Side-chain swaps in a minibinder against an HTH marR-type domain-containing protein

The target is an HTH marR-type domain-containing protein from Actinomycetes.

Target sequence: MTSAAEPNTAPTDAQLAFVEDYALVLEQMGLVRMVGRTVGWLLVCDPPEQTFNQITEALQASKGSISGALKTLTTMRWVDKTSKPGDRRDYYYIRPGILPELTRQQSGIYDSLTAVTARGLALFDDPEGGDAARIRDTHGFFAWMGKELPALIDRWEAEHGGGAR

Starting binder sequence: GRSIREELVDALPSRSSFRRFARRILREMLRNNTVDPELLQNLMFLYILFGLKQLARAVQAVAAGDAETLEAALEADEAEEEEEER

Modelled complex:
Amino acid sequence: MTSAAEPNTAPTDAQLAFVEDYALVLEQMGLVRMVGRTVGWLLVCDPPEQTFNQITEALQASKGSISGALKTLTTMRWVDKTSKPGDRRDYYYIRPGILPELTRQQSGIYDSLTAVTARGLALFDDPEGGDAARIRDTHGFFAWMGKELPALIDRWEAEHGGGAR
Amino acid sequence: GRSIREELVDALPSRSSFRRFARRILREMLRNNTVDPELLQNLMFLYILFGLKQLARAVQAVAAGDAETLEAALEADEAEEEEEER
């Protein structure tokens, strides 16, 4: 069992530059800036498990903003909490294989969209006719994605050593 | 009541319908304290897929339990929708 005496994990200038660049890209997609900064830090920090205070100190941010970011991330299960024996503090980390895991979950949305657009296609007397082309194309794309996403992730894991246990 | 999946389907015909549905559902989730991690993850994916940045911010506010930030994000989404329709 490790003690609570691990070294200070102060970020390097290069790590902070990465964190800011990563957060900026994610903000373009809709992530709140501090949520992105927190994920970025947890991707490069050492040790990989960080306390609340270590994160606030590393990012030089207010406790309120880090608390909000961590609540967002843990509620969405993008970041997990754990504890260590003999240490009352919560530790935060990104589990290995999180991106493949989240991507596999997204196929369920495509399954739902496939089922629903199939009902839309059924509104047409001739589903192969020109009037049904838009709904047919939409249904086909969702059905294709629902099949391809799991297969794509399987290929990724086969080629990169499978991050999932 | 109707499921979120059924209401999502009804919103698919247009980007505007989808946004109005999304704003209503996110308010209901926070008001009713019915936060489901898988649903939030799926909504984040959908909003990123459709380029709806303010709704992605709104999902994060729901996850944080932050009603003030949620309303600000939803108002921003409404404003962006109006600008796009001009």

Every statement about binding rests on a prediction, with structures and outcomes alike computed rather than measured.

Step 1. Relative to the starting design, changing binder asparagine 42 to aspartate is predicted to favor complex formation. Both side chains, on helix 3, hydrogen-bond to target Gln105 and rest against Ile109, but aspartate also fits more closely against Gln105. A carboxylate of nearly the same size may be the better acceptor for that glutamine's amide. This variant becomes the incumbent, the best design so far and the base for the next swap.

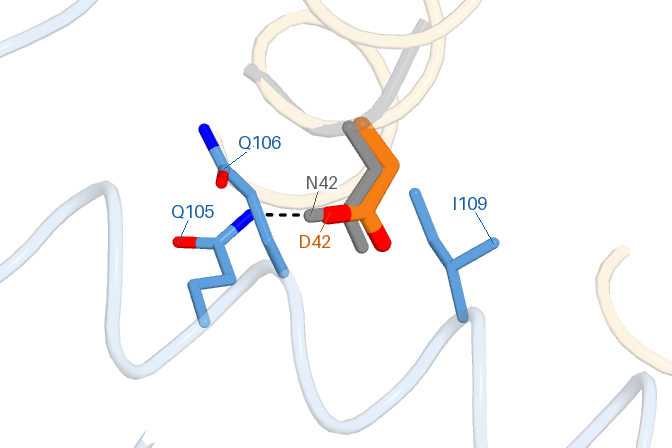
Binder asparagine 42 (gray, the old side chain) to aspartate (orange, the new one), with target Gln105, Gln106 and Ile109 in blue. Here and below, any dashes link polar atoms that lie close in one sampled model; the text goes by what most predictions agree on, which may be fewer bonds.

Step 2. Swapping binder aspartate 42 to methionine is expected to leave a much weaker binder. The complex cannot be modelled reliably, so the new contacts are unknown. Methionine probably cannot replace the hydrogen bond that aspartate makes to target Gln105. The incumbent stays.

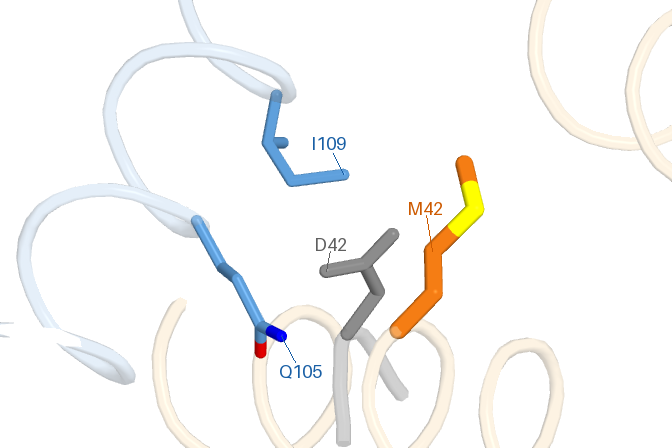
Binder aspartate 42 to methionine, with target Gln105 and Ile109.

Step 3. What changing binder valine 35 to alanine does to predicted binding is essentially nothing. This loop valine only grazes target Thr75, and alanine makes no lasting contact, so there seems little to lose by trimming it. Valine is kept.

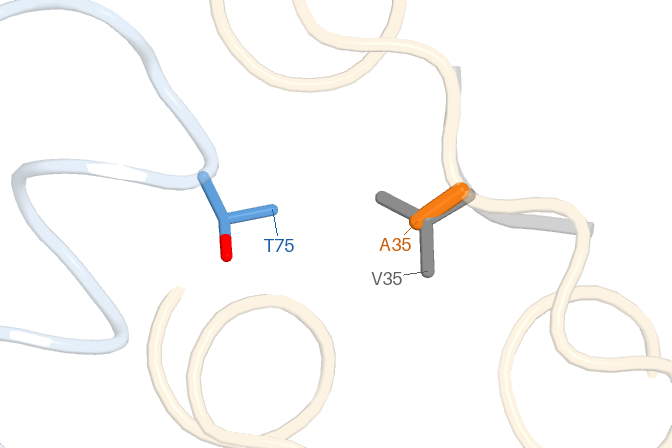
Binder valine 35 to alanine, with target Thr75.

Step 4. Given the swap of binder glutamine 41 to asparagine, the model expects improved binding. This helix 3 position keeps its hydrogen bond to the backbone of target Met76 and its contact with Leu102. It gives up its hydrogen bond and packing with target Gln105 and bonds to Trp78 instead. Shortening the side chain by one methylene apparently places the amide better. The swap is carried forward.

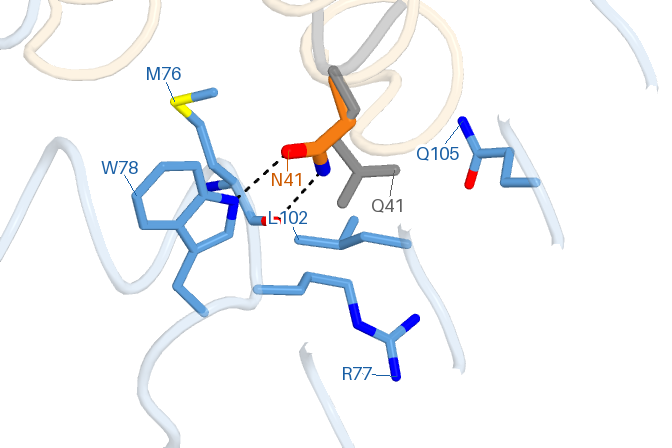
Binder glutamine 41 to asparagine, with target Met76, Arg77, Trp78, Leu102 and Gln105.

Step 5. Changing binder valine 59 to phenylalanine and alanine 64 to threonine together is expected to weaken binding greatly. In the incumbent these helix 4 residues lie against target Met76 and Lys71, respectively, while the variant has no trustworthy placement. Added bulk may hold the helix off the target, but neither swap can be blamed alone. Both are dropped.

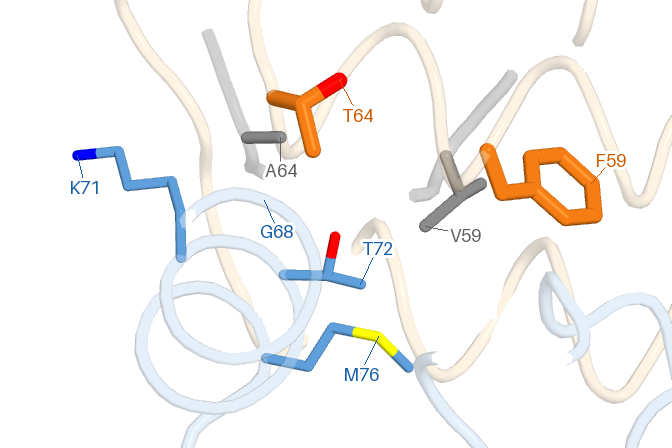
Binder valine 59 to phenylalanine and alanine 64 to threonine, with target Gly68, Lys71, Thr72 and Met76.

Step 6. The binder bearing alanine 56 to histidine falls far below the incumbent in the prediction. On helix 4, histidine retains alanine's contact with target Gly30 and adds a hydrogen bond to the backbone of Met29. However, binder Met44, Ile48 and Lys53 lose their packing against target Leu31, Met29 and Gly30, respectively. The ring seems to wedge the surfaces apart, costing more than its bond repays. Alanine stays.

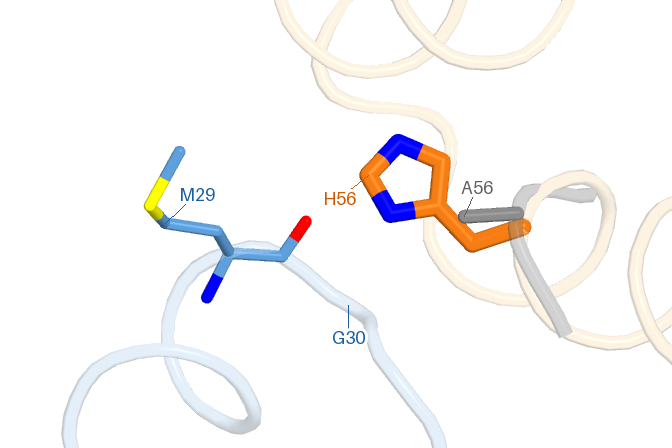
Binder alanine 56 to histidine, with target Met29 and Gly30.

Step 7. Relative to the incumbent, binder glutamate 38 to glutamine seems to leave modelled complex formation unaffected. This helix 3 residue still leans on target Gln105 but loses its backbone hydrogen bond to it, while binder Leu12 gains contact with target Val116. The negative charge appears dispensable. The swap is not adopted.

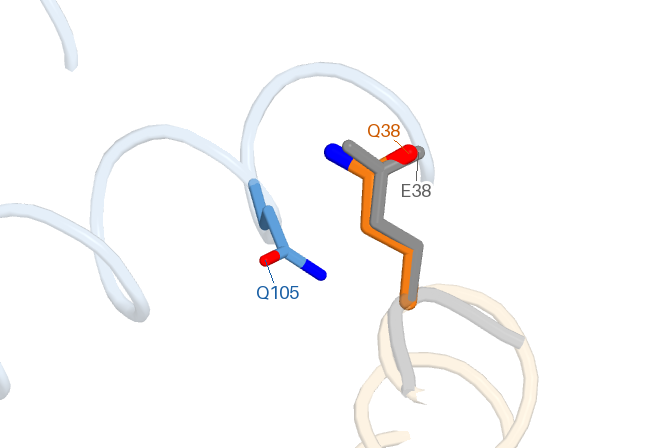
Binder glutamate 38 to glutamine, with target Gln105.

Step 8. Swapping binder glutamate 38 to proline is predicted to leave an equally good binder. Here the backbone hydrogen bond to target Gln105 survives and the packing goes. Proline is often tolerated in the first turn of a helix, which may explain why it does no harm. The incumbent keeps glutamate.

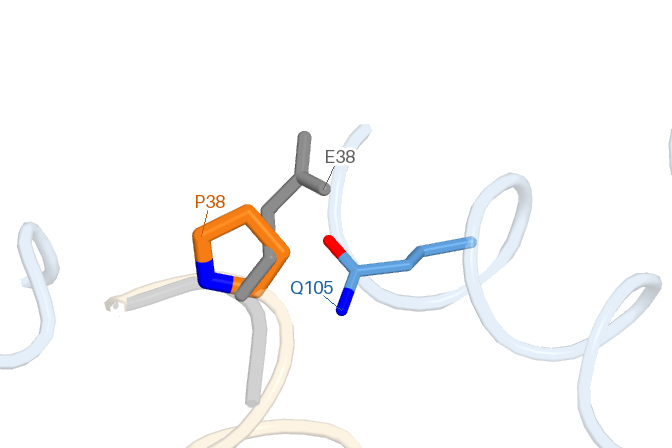
Binder glutamate 38 to proline, with target Gln105.

Step 9. The effect of binder lysine 53 to leucine on computed binding is negligible. Lysine, on helix 4, sits against target Gly30, whereas leucine only skims Gln28, Met29 and Gly30. The closer contact is apparently worth little by itself. Lysine remains.

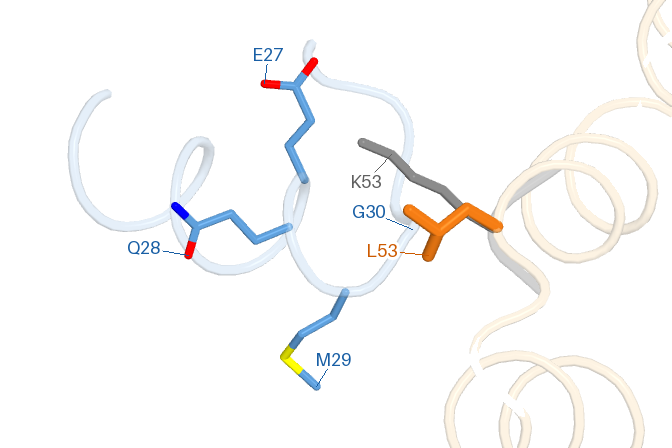
Binder lysine 53 to leucine, with target Glu27, Gln28, Met29 and Gly30.

Step 10. Given binder arginine 57 to glutamine, the model expects unaltered binding. From helix 4, arginine brushes target Glu27, Gly30 and Val32, and glutamine keeps only the faint contacts with Gly30 and Val32. Any attraction between the arginine and target Glu27 thus seems minor. The incumbent is unchanged.

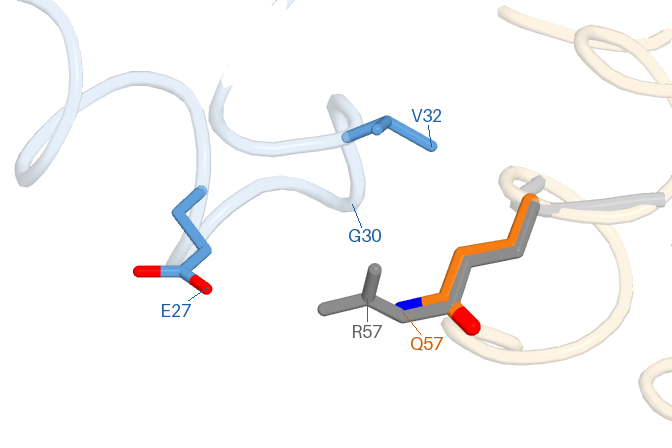
Binder arginine 57 to glutamine, with target Glu27, Gly30 and Val32.

Step 11. Changing binder alanine 63 to methionine is expected to weaken binding sharply. This helix 4 alanine nestles among target Thr72, Thr75 and Met76, with a backbone hydrogen bond to Thr75. Methionine touches the same residues but loses the bond. Binder Asn41 also parts from target Trp78 and Leu102, and binder Glu38 loses its packing with target Gln105. The site looks too tight for a long side chain, and alanine is retained.

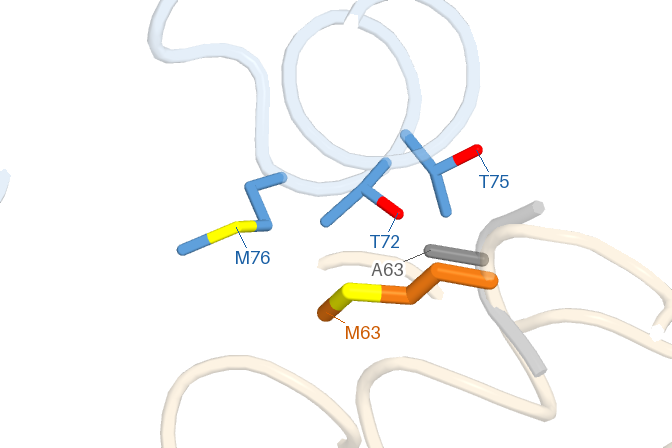
Binder alanine 63 to methionine, with target Thr72, Thr75 and Met76.

Step 12. The binder bearing phenylalanine 45 to alanine is predicted to perform like the incumbent. The ring, on helix 3, lies against target Gln106 and Ile109, while alanine reaches only Gln106. The contacts do not explain why losing so much nonpolar surface costs so little. Phenylalanine stays.

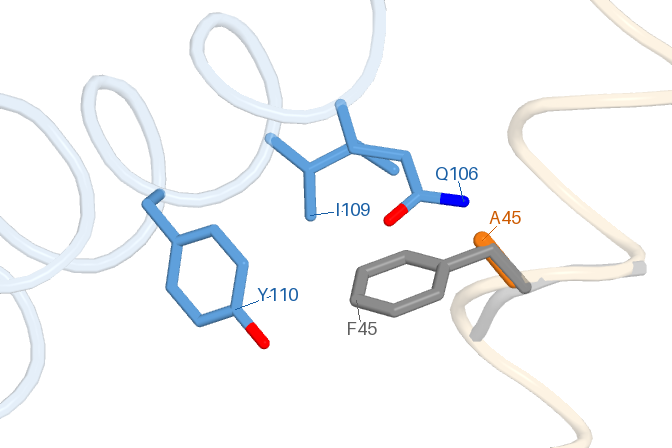
Binder phenylalanine 45 to alanine, with target Gln106, Ile109 and Tyr110.

Step 13. Relative to the incumbent, which now carries Asn41, binder aspartate 42 to methionine is predicted to disfavor complex formation. Methionine keeps the contact with target Ile109 but neither bonds to nor rests against Gln105. Binder Glu38 also loses its hold on target Gln105, and binder Asn41 its contact with target Leu102. Together with steps 1 and 2, this suggests that position 42 needs a short, polar hydrogen-bond acceptor. Aspartate is kept.

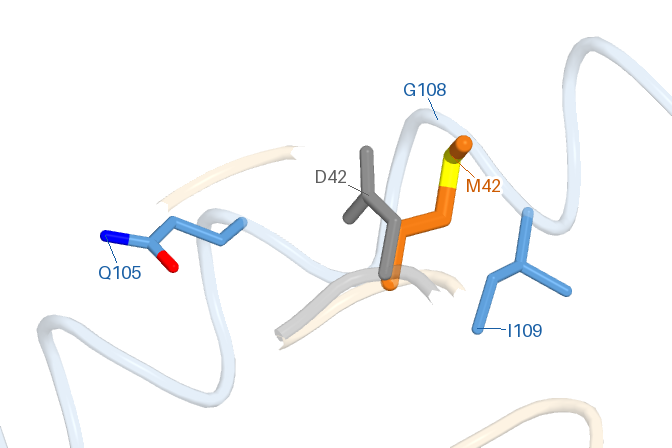
Binder aspartate 42 to methionine, with target Gln105, Gly108 and Ile109.

Step 14. Swapping binder tyrosine 47 to alanine is expected to give a stronger binder. Neither residue at this helix 3 position touches the target consistently, and elsewhere binder Ala64 loses its close contact with target Lys71. The contacts therefore do not account for the gain, although removing a large ring might let the binder's helices settle differently. This variant becomes the incumbent.

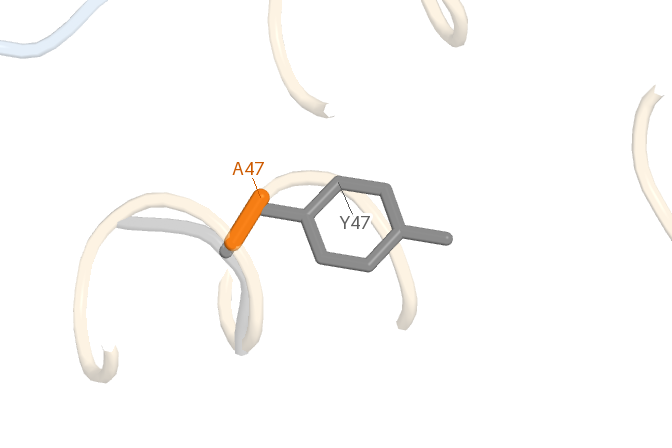
Binder tyrosine 47 to alanine, with no target residue near enough to be drawn.

Step 15. What binder proline 13 to valine and glutamine 54 to proline jointly do to predicted binding is improve it. On helix 1, valine settles against target Val116, which proline only grazes. Binder Asp10 gains a salt bridge with target Arg119, and binder Leu12 a contact with target Ser112. Position 54, on helix 4, has no persistent target contact before or after. Valine offers a branched nonpolar surface and restores a backbone NH, which may seat helix 1 better, but neither swap is tested alone, so the credit belongs to the pair. Both are carried forward.

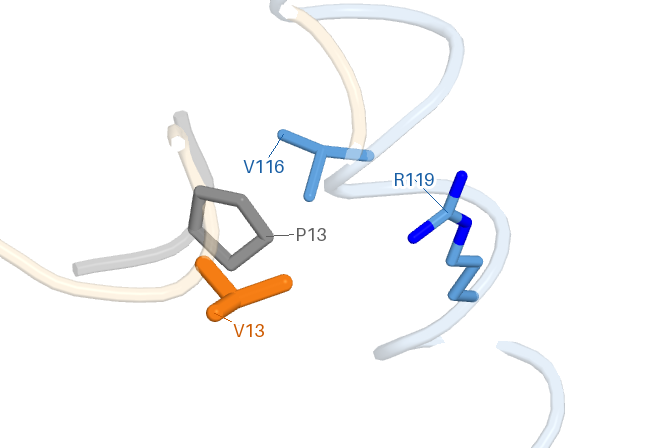
Binder proline 13 to valine, with target Val116 and Arg119.

Step 16. Given binder alanine 63 to leucine, the model expects greatly diminished binding. Like methionine in step 11, leucine still meets target Thr72, Thr75 and Met76 but forfeits the backbone hydrogen bond to Thr75. Binder Pro37 separates from target Arg77, and binder Glu38 from target Gln105. Both larger side chains disturb contacts on helix 3, suggesting that bulk here levers the binder away. Alanine stays.

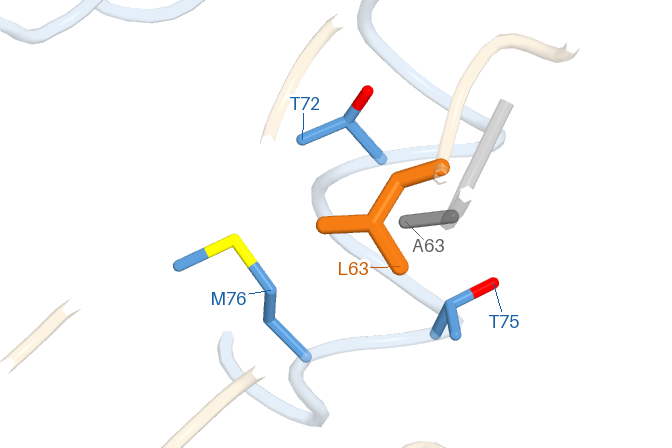
Binder alanine 63 to leucine, with target Thr72, Thr75 and Met76.

Step 17. Changing binder alanine 64 to glycine is expected to leave binding as it is. On helix 4, alanine makes only glancing contact with target Gly68, Lys71 and Thr72, and glycine with just Lys71 and Thr72. Binder Asn41 loses its packing against target Met76 without evident cost. The methyl group appears to contribute little, and the incumbent stands.

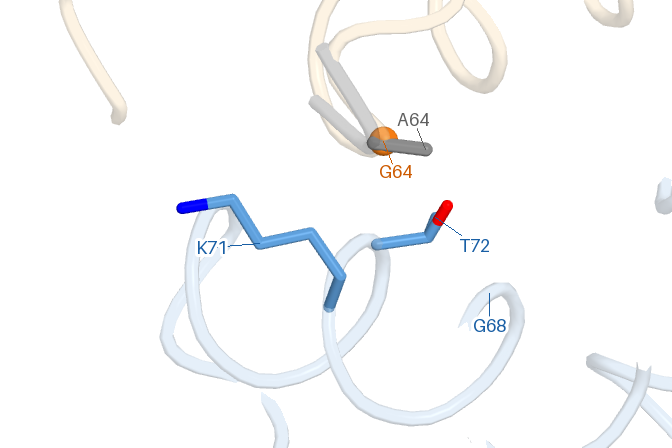
Binder alanine 64 to glycine, with target Gly68, Lys71 and Thr72.

The best design overall is the incumbent from step 15, which is predicted to bind far better than the start and has a confidently modelled interface. It carries proline 13 to valine, glutamine 41 to asparagine, asparagine 42 to aspartate, tyrosine 47 to alanine and glutamine 54 to proline.

Final binder sequence: GRSIREELVDALVSRSSFRRFARRILREMLRNNTVDPELLNDLMFLAILFGLKPLARAVQAVAAGDAETLEAALEADEAEEEEEER

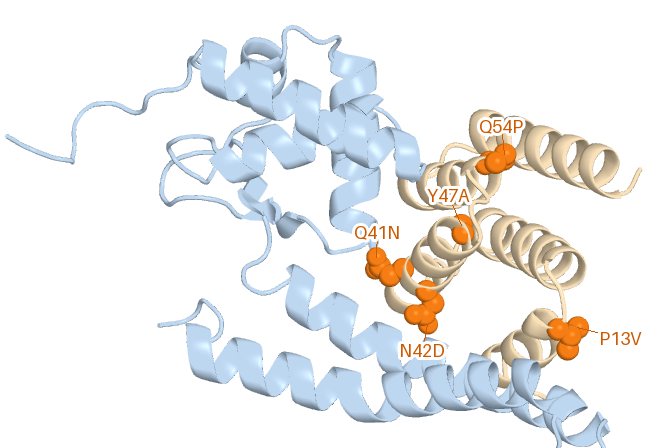
The whole final complex, with the target in pale blue, the binder in pale orange and the side chains that differ from the start as orange spheres.

Against this target, the predictions favor short polar side chains at binder positions 41 and 42 on helix 3: asparagine to bond with target Trp78 and the Met76 backbone, and aspartate to bond with target Gln105. Further along, nonpolar binder Met44 and Ile48 cover target Leu31, Met76 and Met29, though neither is varied. Alanine is favored over tyrosine at binder position 47, away from direct contact.

On helix 4, the predictions favor alanine at binder position 56, facing target Gly30, and at 63, facing target Thr72, Thr75 and Met76. Between them binder Gln60, also unvaried, hydrogen-bonds to the backbone of target Gly30 and Val32. On helix 1, the favored design sets nonpolar Leu12 and Val13 against target Leu113 and Val116, and acidic Asp10 against target Arg119, with the caveat that binder Val13 is assessed only alongside Pro54.

The swaps tried singly at binder positions 35, 38, 45, 53, 57 and 64 make little predicted difference. The predictions argue against methionine at 42, bulky side chains at 56 or 63, and the combination of phenylalanine at 59 with threonine at 64.